# Fitting a nanobody to a helical bacteriophage protein

How can a binder cover oily side chains while accommodating the polar groups among them? The target, a bacteriophage protein from Enterobacteriaceae, poses this problem at a mostly helical site where leucines and isoleucines lie alongside histidines and glutamates. All structures and outcomes here are computed, with each effect scored from a modelled interface rather than measured.

Target: MRETTSQQDNYEGICLEPDSFAVNVYHLLHATQVLHMSSNHETKTLGSEILSFACEYTKAAAEKELAQ

Starting nanobody: EVQLVESGGGLVQPGGSLRLSCAASGVTGSPILMGWFRQAPGKGREFVATHSNLGGRGRTNYADSVKGRFTISRDNAGNSVYLQMNSLRAEDTAVYYCLFLILPTSPSSNGGLYWGQGTQVTVSS

Structure prediction before any mutation:
């Protein structure tokens, strides 16, 4: 999903507000770490997909901040 | 408290079918990924299938070993995920675990990576 305007308080239904942002990033990164610990390639790939989403989510939050 | 309860496992002959269910209770955040993993005796836990909203639209992914035989689905209203397993083989014998990744939608809602306790699937003649 493309970055929405600064009036959006979420990205893909996930809250962008400062109080929720850090917790959301924590859970996304933690899930990535857990899945990357597996020796199974497909499980590691799932972790990488979550990481890619975390990057998109943080980009949305950064763009919201820059627009203000 | 988020709790995941698997059901639907059992003993089945090769070529048979089973349908696994995983019901999540206590969810106040948003499940953005749901899936199934399995662990055979003496082996590590391995990926089976996922349904996710990562990147916007719902996507399904399957391990190569189960493509064409297993189908993941979800109940949008009930925070449940299912695994239809057809054409079962002896190598599918494992404990099957469901997985939810939940993100909080507010400071008071829950979130995290949650695993179920597992349900045994045994494929034996």
């Amino acid at each position: 999903m493309r970055e929405t305007t600064s009036q959006q308080d979420n990205y893909e239904g996930i809250c962008l507000e400062p109080d929720s942002f850090a917790v959301n990033v924590y859970h996304l990164l933690h899930a990535t770490q857990v899945l990357h610990m597996s020796s199974n390639h497909e499980t590691k790939t799932l972790g990488s997909e979550i990481l890619s989403f975390a990057c998109e989510y943080t980009k949305a939050a950064a763009e919201k901040e820059l627009a203000q | 408290e988020v709790q995941l309860v698997e059901s639907g496992g059992g003993l089945v002959q090769p070529g048979g079918s089973l349908r696994l269910s995983c019901a999540a209770s206590g969810v106040t955040g948003s499940p953005i990924l749901m899936g199934w993993f399995r662990q055979a005796p003496g082996k590590g836990r391995e990926f089976v299938a996922t349904h996710s909203n990562l990147g916007g639209r719902g996507r399904t992914n399957y391990a190569d070993s189960v493509k064409g035989r297993f189908t993941i689905s979800r109940d949008n209203a009930g925070n449940s995920v299912y695994l239809q397993m057809n054409s079962l083989r002896a190598e599918d014998t494992a404990v099957y675990y469901c997985l939810f990744l939940i993100l909080p939608t507010s400071p008071s809602s829950n979130g995290g990576l949650y695993w179920g306790q597992g349900t045994q699937v045994t494929v034996s003649s």

Numbering is sequential along each chain. Mutations are always in the binder, and each step is compared with the parent sequence, the best design so far.

## Step 1

What happens with L99T and L101T in CDR3?

Prediction: The variant comes out behind and has no reliable pose. Binder L101 originally rests against target A31 and I50, while L99 makes no lasting contact. Smaller, polar threonines may weaken that hydrophobic patch or the loop's support.

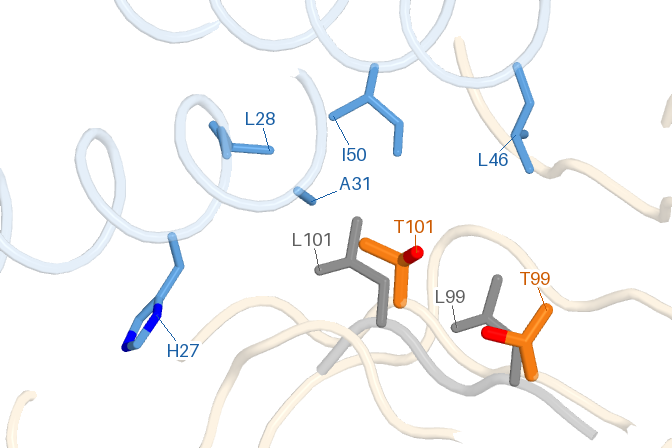
L99T and L101T near target H27, A31 and I50, with old side chains gray, new ones orange and target residues blue. Only one of the repeated predictions is pictured each time, with dashes for its possible hydrogen bonds; the text follows the consensus of the predictions, so the two can differ.

## Step 2

How does G111D in CDR3 fare?

Prediction: It is strongly damaging, and the model cannot place the binder confidently. The glycine only grazes target H27, so lost contacts explain little. This loop may have difficulty accommodating aspartate.

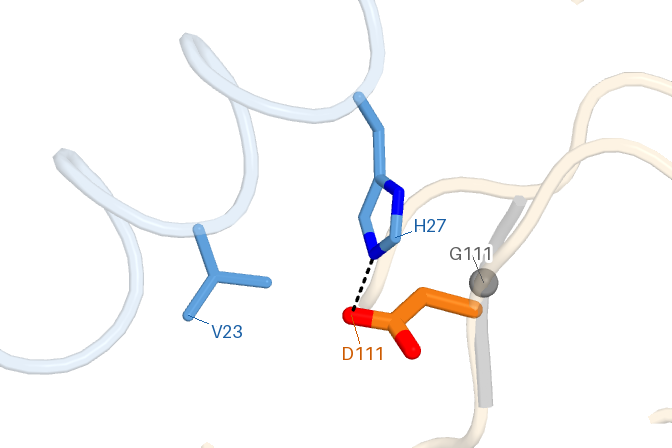
G111D with target V23 and H27.

## Step 3

What do P107S and G112E do to CDR3?

Prediction: The pair is inferior by the score, with an uncertain pose. Binder P107 only brushes target D19 and S20, and G112 brushes H27. Replacing proline and glycine could alter the loop's shape.

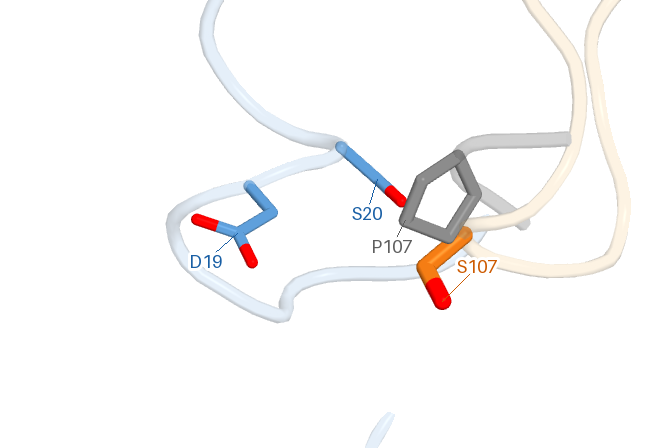
P107S overlaid on the earlier design's pose, with target D19 and S20.

## Step 4

How do L33Y in CDR1 and L101Y in CDR3 compare with the leucines?

Prediction: A much weaker binder is expected, and no dependable pose emerges. Binder L33 covers target L46 and I50, and L101 covers A31 and I50. Two tyrosines may be too bulky here.

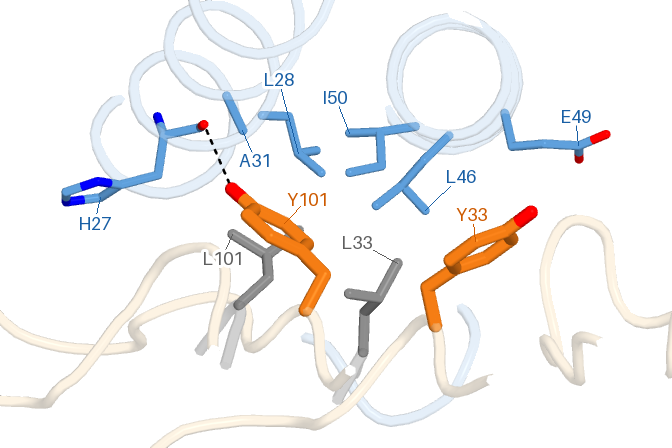
L33Y and L101Y with target A31, L46 and I50.

## Step 5

What follows from P104K and P107S in CDR3?

Prediction: The variant comes out far ahead and becomes the parent sequence. Binder P104 lay against target V23 and H27. K104 lies against S20 and V23, makes a backbone-to-backbone hydrogen bond with C15, and adds a backbone hydrogen bond to N24. S107 stays peripheral, while binder F37 and L113 lose contact with target T43 and V34, respectively.

Unlike proline, lysine has a backbone NH to donate, which may help the loop anchor. Neither mutation is tested alone, however.

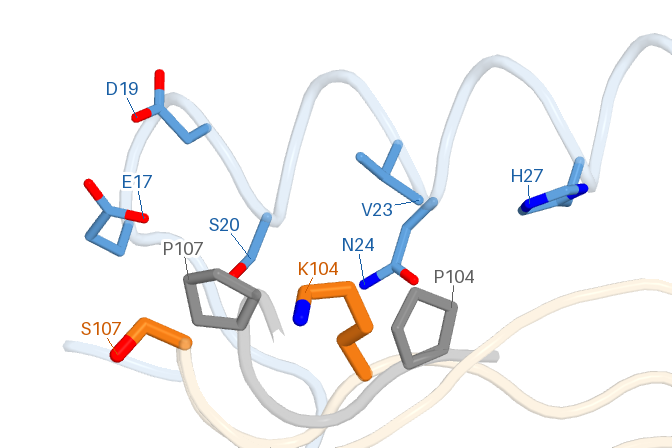
P104K and P107S with target S20, V23, N24 and H27.

## Step 6

What is the effect of T50L in CDR2 with G112H in CDR3?

Prediction: The pair is damaging. Binder position 50 touches target L46 either way, and H112 gains packing and a hydrogen bond with target H27. These contacts do not explain the decline.

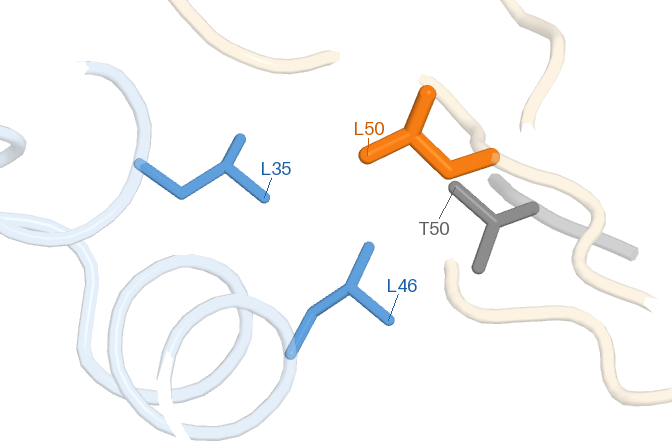
T50L with target L35 and L46.

## Step 7

Where do L103A and G112E in CDR3 leave the design?

Prediction: It falls far behind, without a trustworthy pose. Binder L103 nestles among target I14, N24, L28 and F53, a space alanine probably cannot fill. G112E may also contribute, since step 3 includes it and likewise loses its pose.

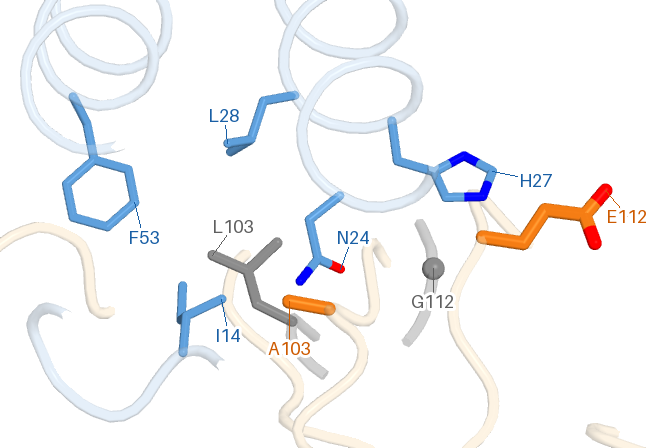
L103A and G112E with target I14, H27, L28 and F53.

## Step 8

How does CDR3 respond to K104D and L113E?

Prediction: The variant is greatly inferior by the score. Binder D104 keeps the backbone bonds and hydrogen-bonds to target S20, but loses V23 packing. E113 bonds to target H27 and H30, where leucine made little contact. Stripping water from two carboxylates may cost more than these bonds return.

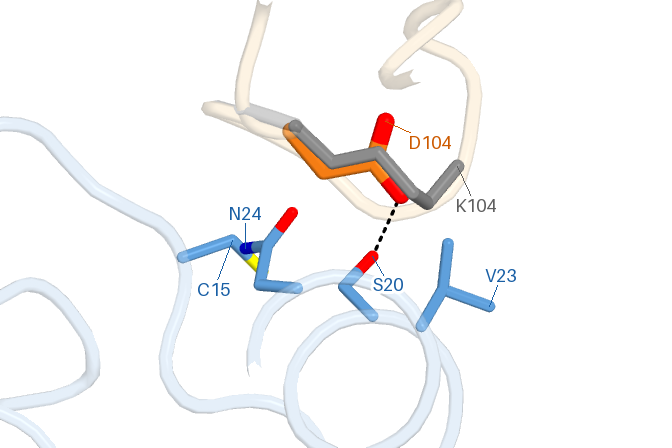
K104D with target C15, S20, V23 and N24.

## Step 9

What does G112I do in CDR3?

Prediction: Binding is expected to be much weaker. Both residues merely skim target H27, so contacts offer no explanation. Every variant replacing G112 has fallen behind, suggesting that the loop needs glycine's small size or backbone freedom.

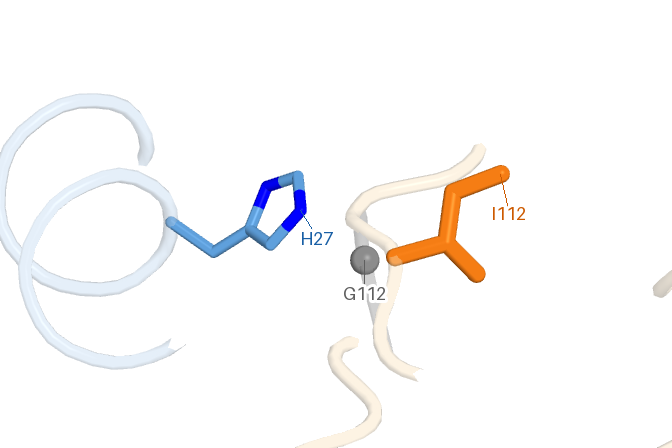
G112I with target H27.

## Step 10

How does L103Y in CDR3 perform?

Prediction: It is severely damaging. The tyrosine retains target I14 and N24 but loses L28 and F53. The pose shifts, and binder L101 leaves target H27, despite small gains elsewhere. Together with step 7, this suggests a space suited to leucine's size.

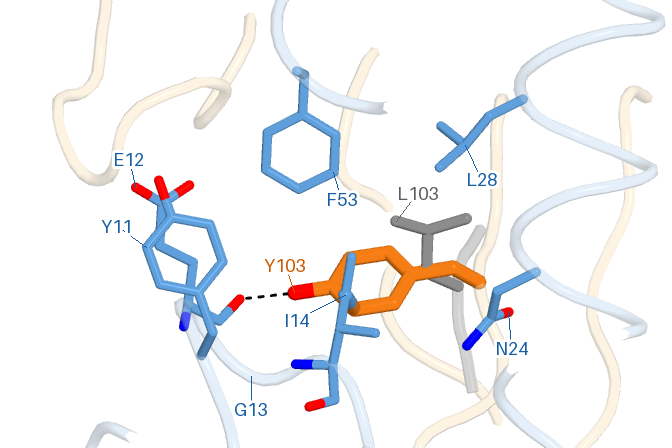
L103Y with target I14, N24, L28 and F53.

## Step 11

What comes of L101I and S107G in CDR3?

Prediction: The pair is tolerated, scoring about level, and the parent sequence stays. Binder I101 trades packing on target H27 for glancing contact with A31 and I50, while framework E46 gains a hydrogen bond to target N40. Position 107 remains peripheral, so its serine side chain seems dispensable.

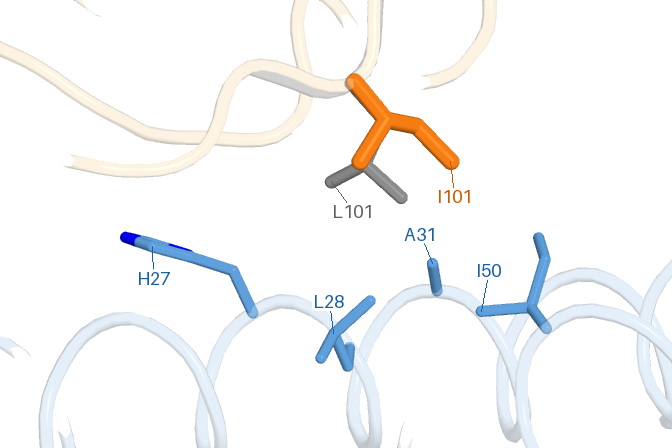
L101I with target H27, A31 and I50.

## Step 12

What about G55P in CDR2 with L113N in CDR3?

Prediction: The score is essentially unchanged, and neither mutation is kept. Binder P55 settles against target E12 and F53, which glycine hardly reached, and N113 hydrogen-bonds to target H27. Added contacts need not bring an advantage.

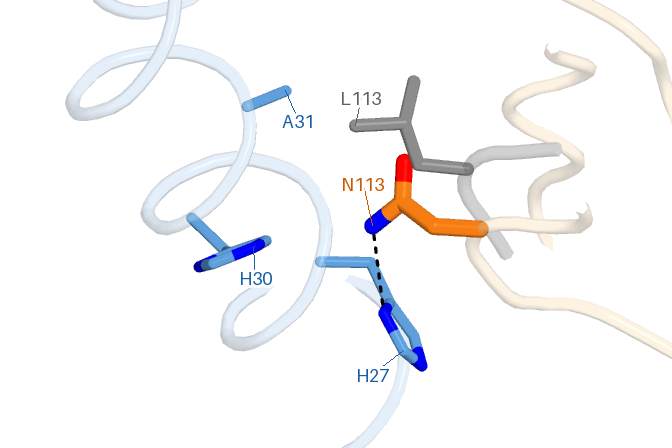
L113N with target H27, H30 and A31.

## Step 13

How do I32M in CDR1 and S106W in CDR3 fare?

Prediction: They come out even and are not retained. Binder M32 reaches target I14, while L54 loses target E49. Like serine, W106 scarcely meets target C15 and S20, so its bulk probably goes unused.

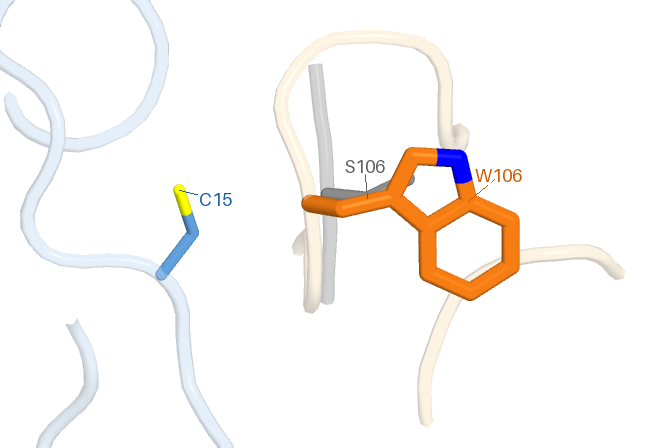
S106W with target C15.

## Step 14

What happens with I32V and S106A at the same positions?

Prediction: These too are neutral, leaving the parent sequence in place. Binder V32 grazes target I14, A106 stays marginal, and L54 again loses target E49. Both positions appear permissive.

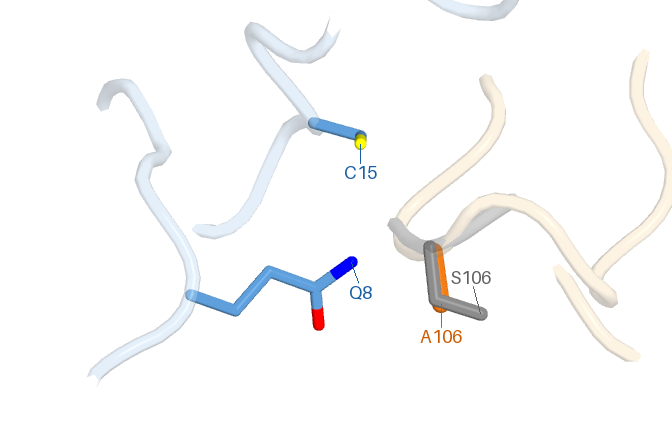
S106A with target Q8 and C15.

## Step 15

What results from S30V in CDR1 with L101Y in CDR3?

Prediction: The variant lands far behind. Binder V30 gains packing on target I14, and Y101 keeps H27 while adding A31 and a hydrogen bond to H30. The contacts do not account for the loss. Tyrosine at 101 is suspect, given step 4, but is never tested alone.

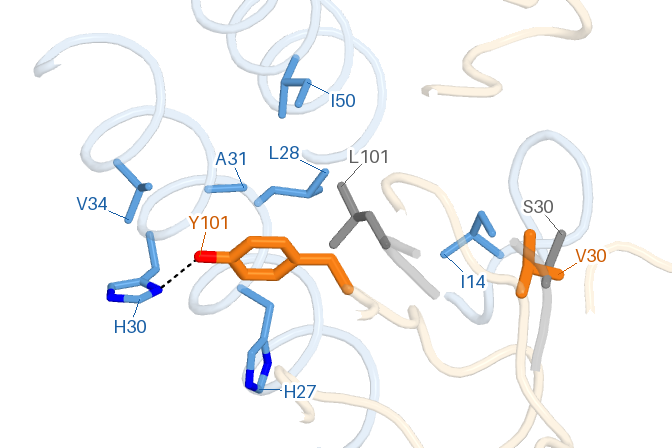
S30V and L101Y with target I14, H27, H30 and A31.

## Step 16

What does G111D do in the present CDR3?

Prediction: It is advantageous and joins the parent sequence. Where glycine hardly reached target H27, aspartate hydrogen-bonds to it and rests against both H27 and V23. Binder framework residues F37, E46 and F47 also gain contacts.

The same mutation is strongly damaging in step 2. The two parents differ only by P104K and P107S, which may position the loop so that the carboxylate can meet the histidine.

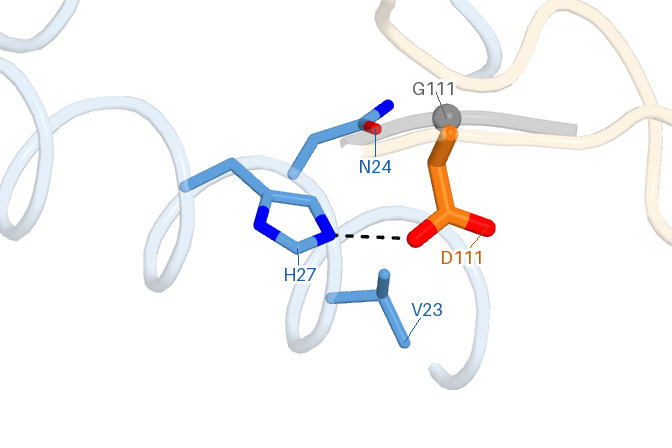
G111D with target V23, N24 and H27.

## Step 17

How do S52T and L54F in CDR2 affect the design?

Prediction: The pair is superior by the score and is carried forward. Binder F54 covers target E49, I50 and F53, as leucine did, and R57 gains a salt bridge to target E56. Position 52 has no stable contact either way. The aromatic ring may fit this surface better, though T52 could help indirectly.

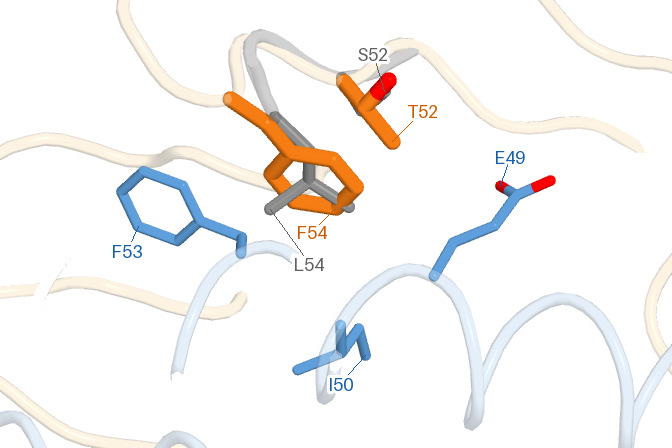
S52T and L54F with target E49, I50 and F53.

## Step 18

What is the effect of K104W in CDR3?

Prediction: A weaker binder is expected. Tryptophan preserves the backbone bonds and the packing on target S20 and V23. Binder D111 loses V23, although L113 gains target V34. Lysine's slim, flexible, positive side chain may suit this spot better than a large ring or the aspartate of step 8.

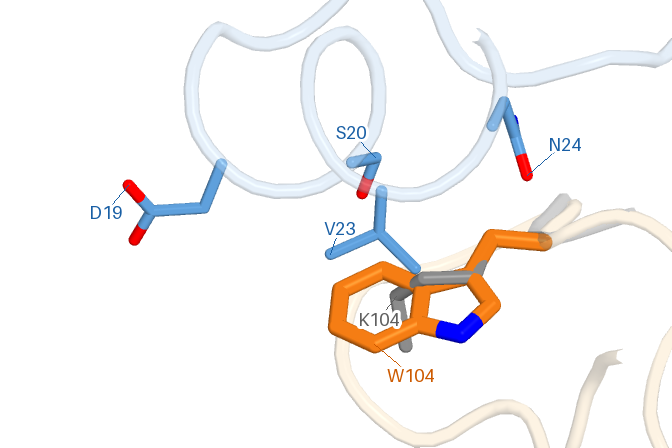
K104W with target D19, S20, V23 and N24.

## Step 19

What follows from F54G in CDR2 and D111I in CDR3?

Prediction: The combination is heavily damaging. Binder G54 gives up target E49 and I50 and only brushes F53. I111 still touches target V23 and H27 but loses the hydrogen bond. Binder L33, L101 and K104 also shed contacts, with some gains elsewhere. Either mutation could drive the decline.

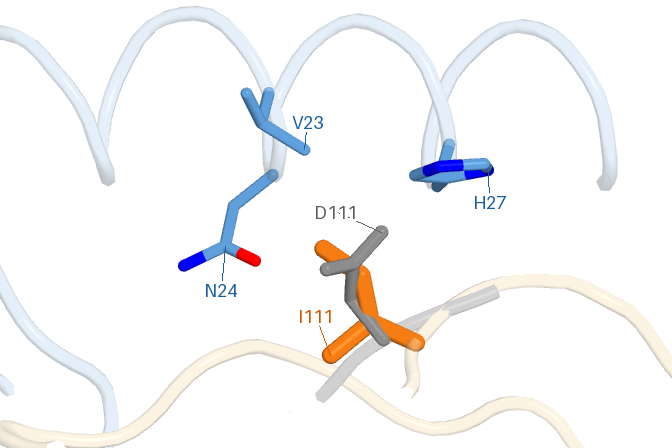
D111I with target V23, N24 and H27.

## What this target wants from a binder

The best design comes from step 17 and carries S52T, L54F, P104K, P107S and G111D. It is far superior to the start by the score, with a confidently modelled interface.

Final nanobody: EVQLVESGGGLVQPGGSLRLSCAASGVTGSPILMGWFRQAPGKGREFVATHTNFGGRGRTNYADSVKGRFTISRDNAGNSVYLQMNSLRAEDTAVYYCLFLILKTSSSSNDGLYWGQGTQVTVSS

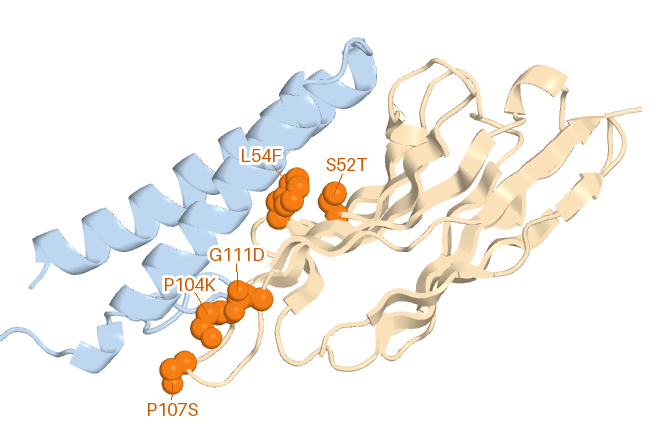
The whole final complex, with the target pale blue, the binder pale orange and side chains differing from the start as orange spheres.

The predictions favor well-fitted hydrophobic side chains: binder L103 against target I14 and L28, L101 or a similar aliphatic residue near A31 and I50, L33 on L46 and I50, and F54 (introduced with T52) on I50 and F53. Binder framework residues F37 and F47 extend this cover around target L46.

They also favor specific polar anchors: binder K104, with backbone bonds to target C15 and N24, and D111 against target H27 once P104K and P107S are present. Binder R57 and R59 pair with target E56 and E49, though neither is varied.

Binder positions 32, 106 and 107 appear to allow some variety. The predictions argue against replacing G112, resizing L103, putting tyrosine at 101 or tryptophan at 104, and making both 104 and 113 acidic.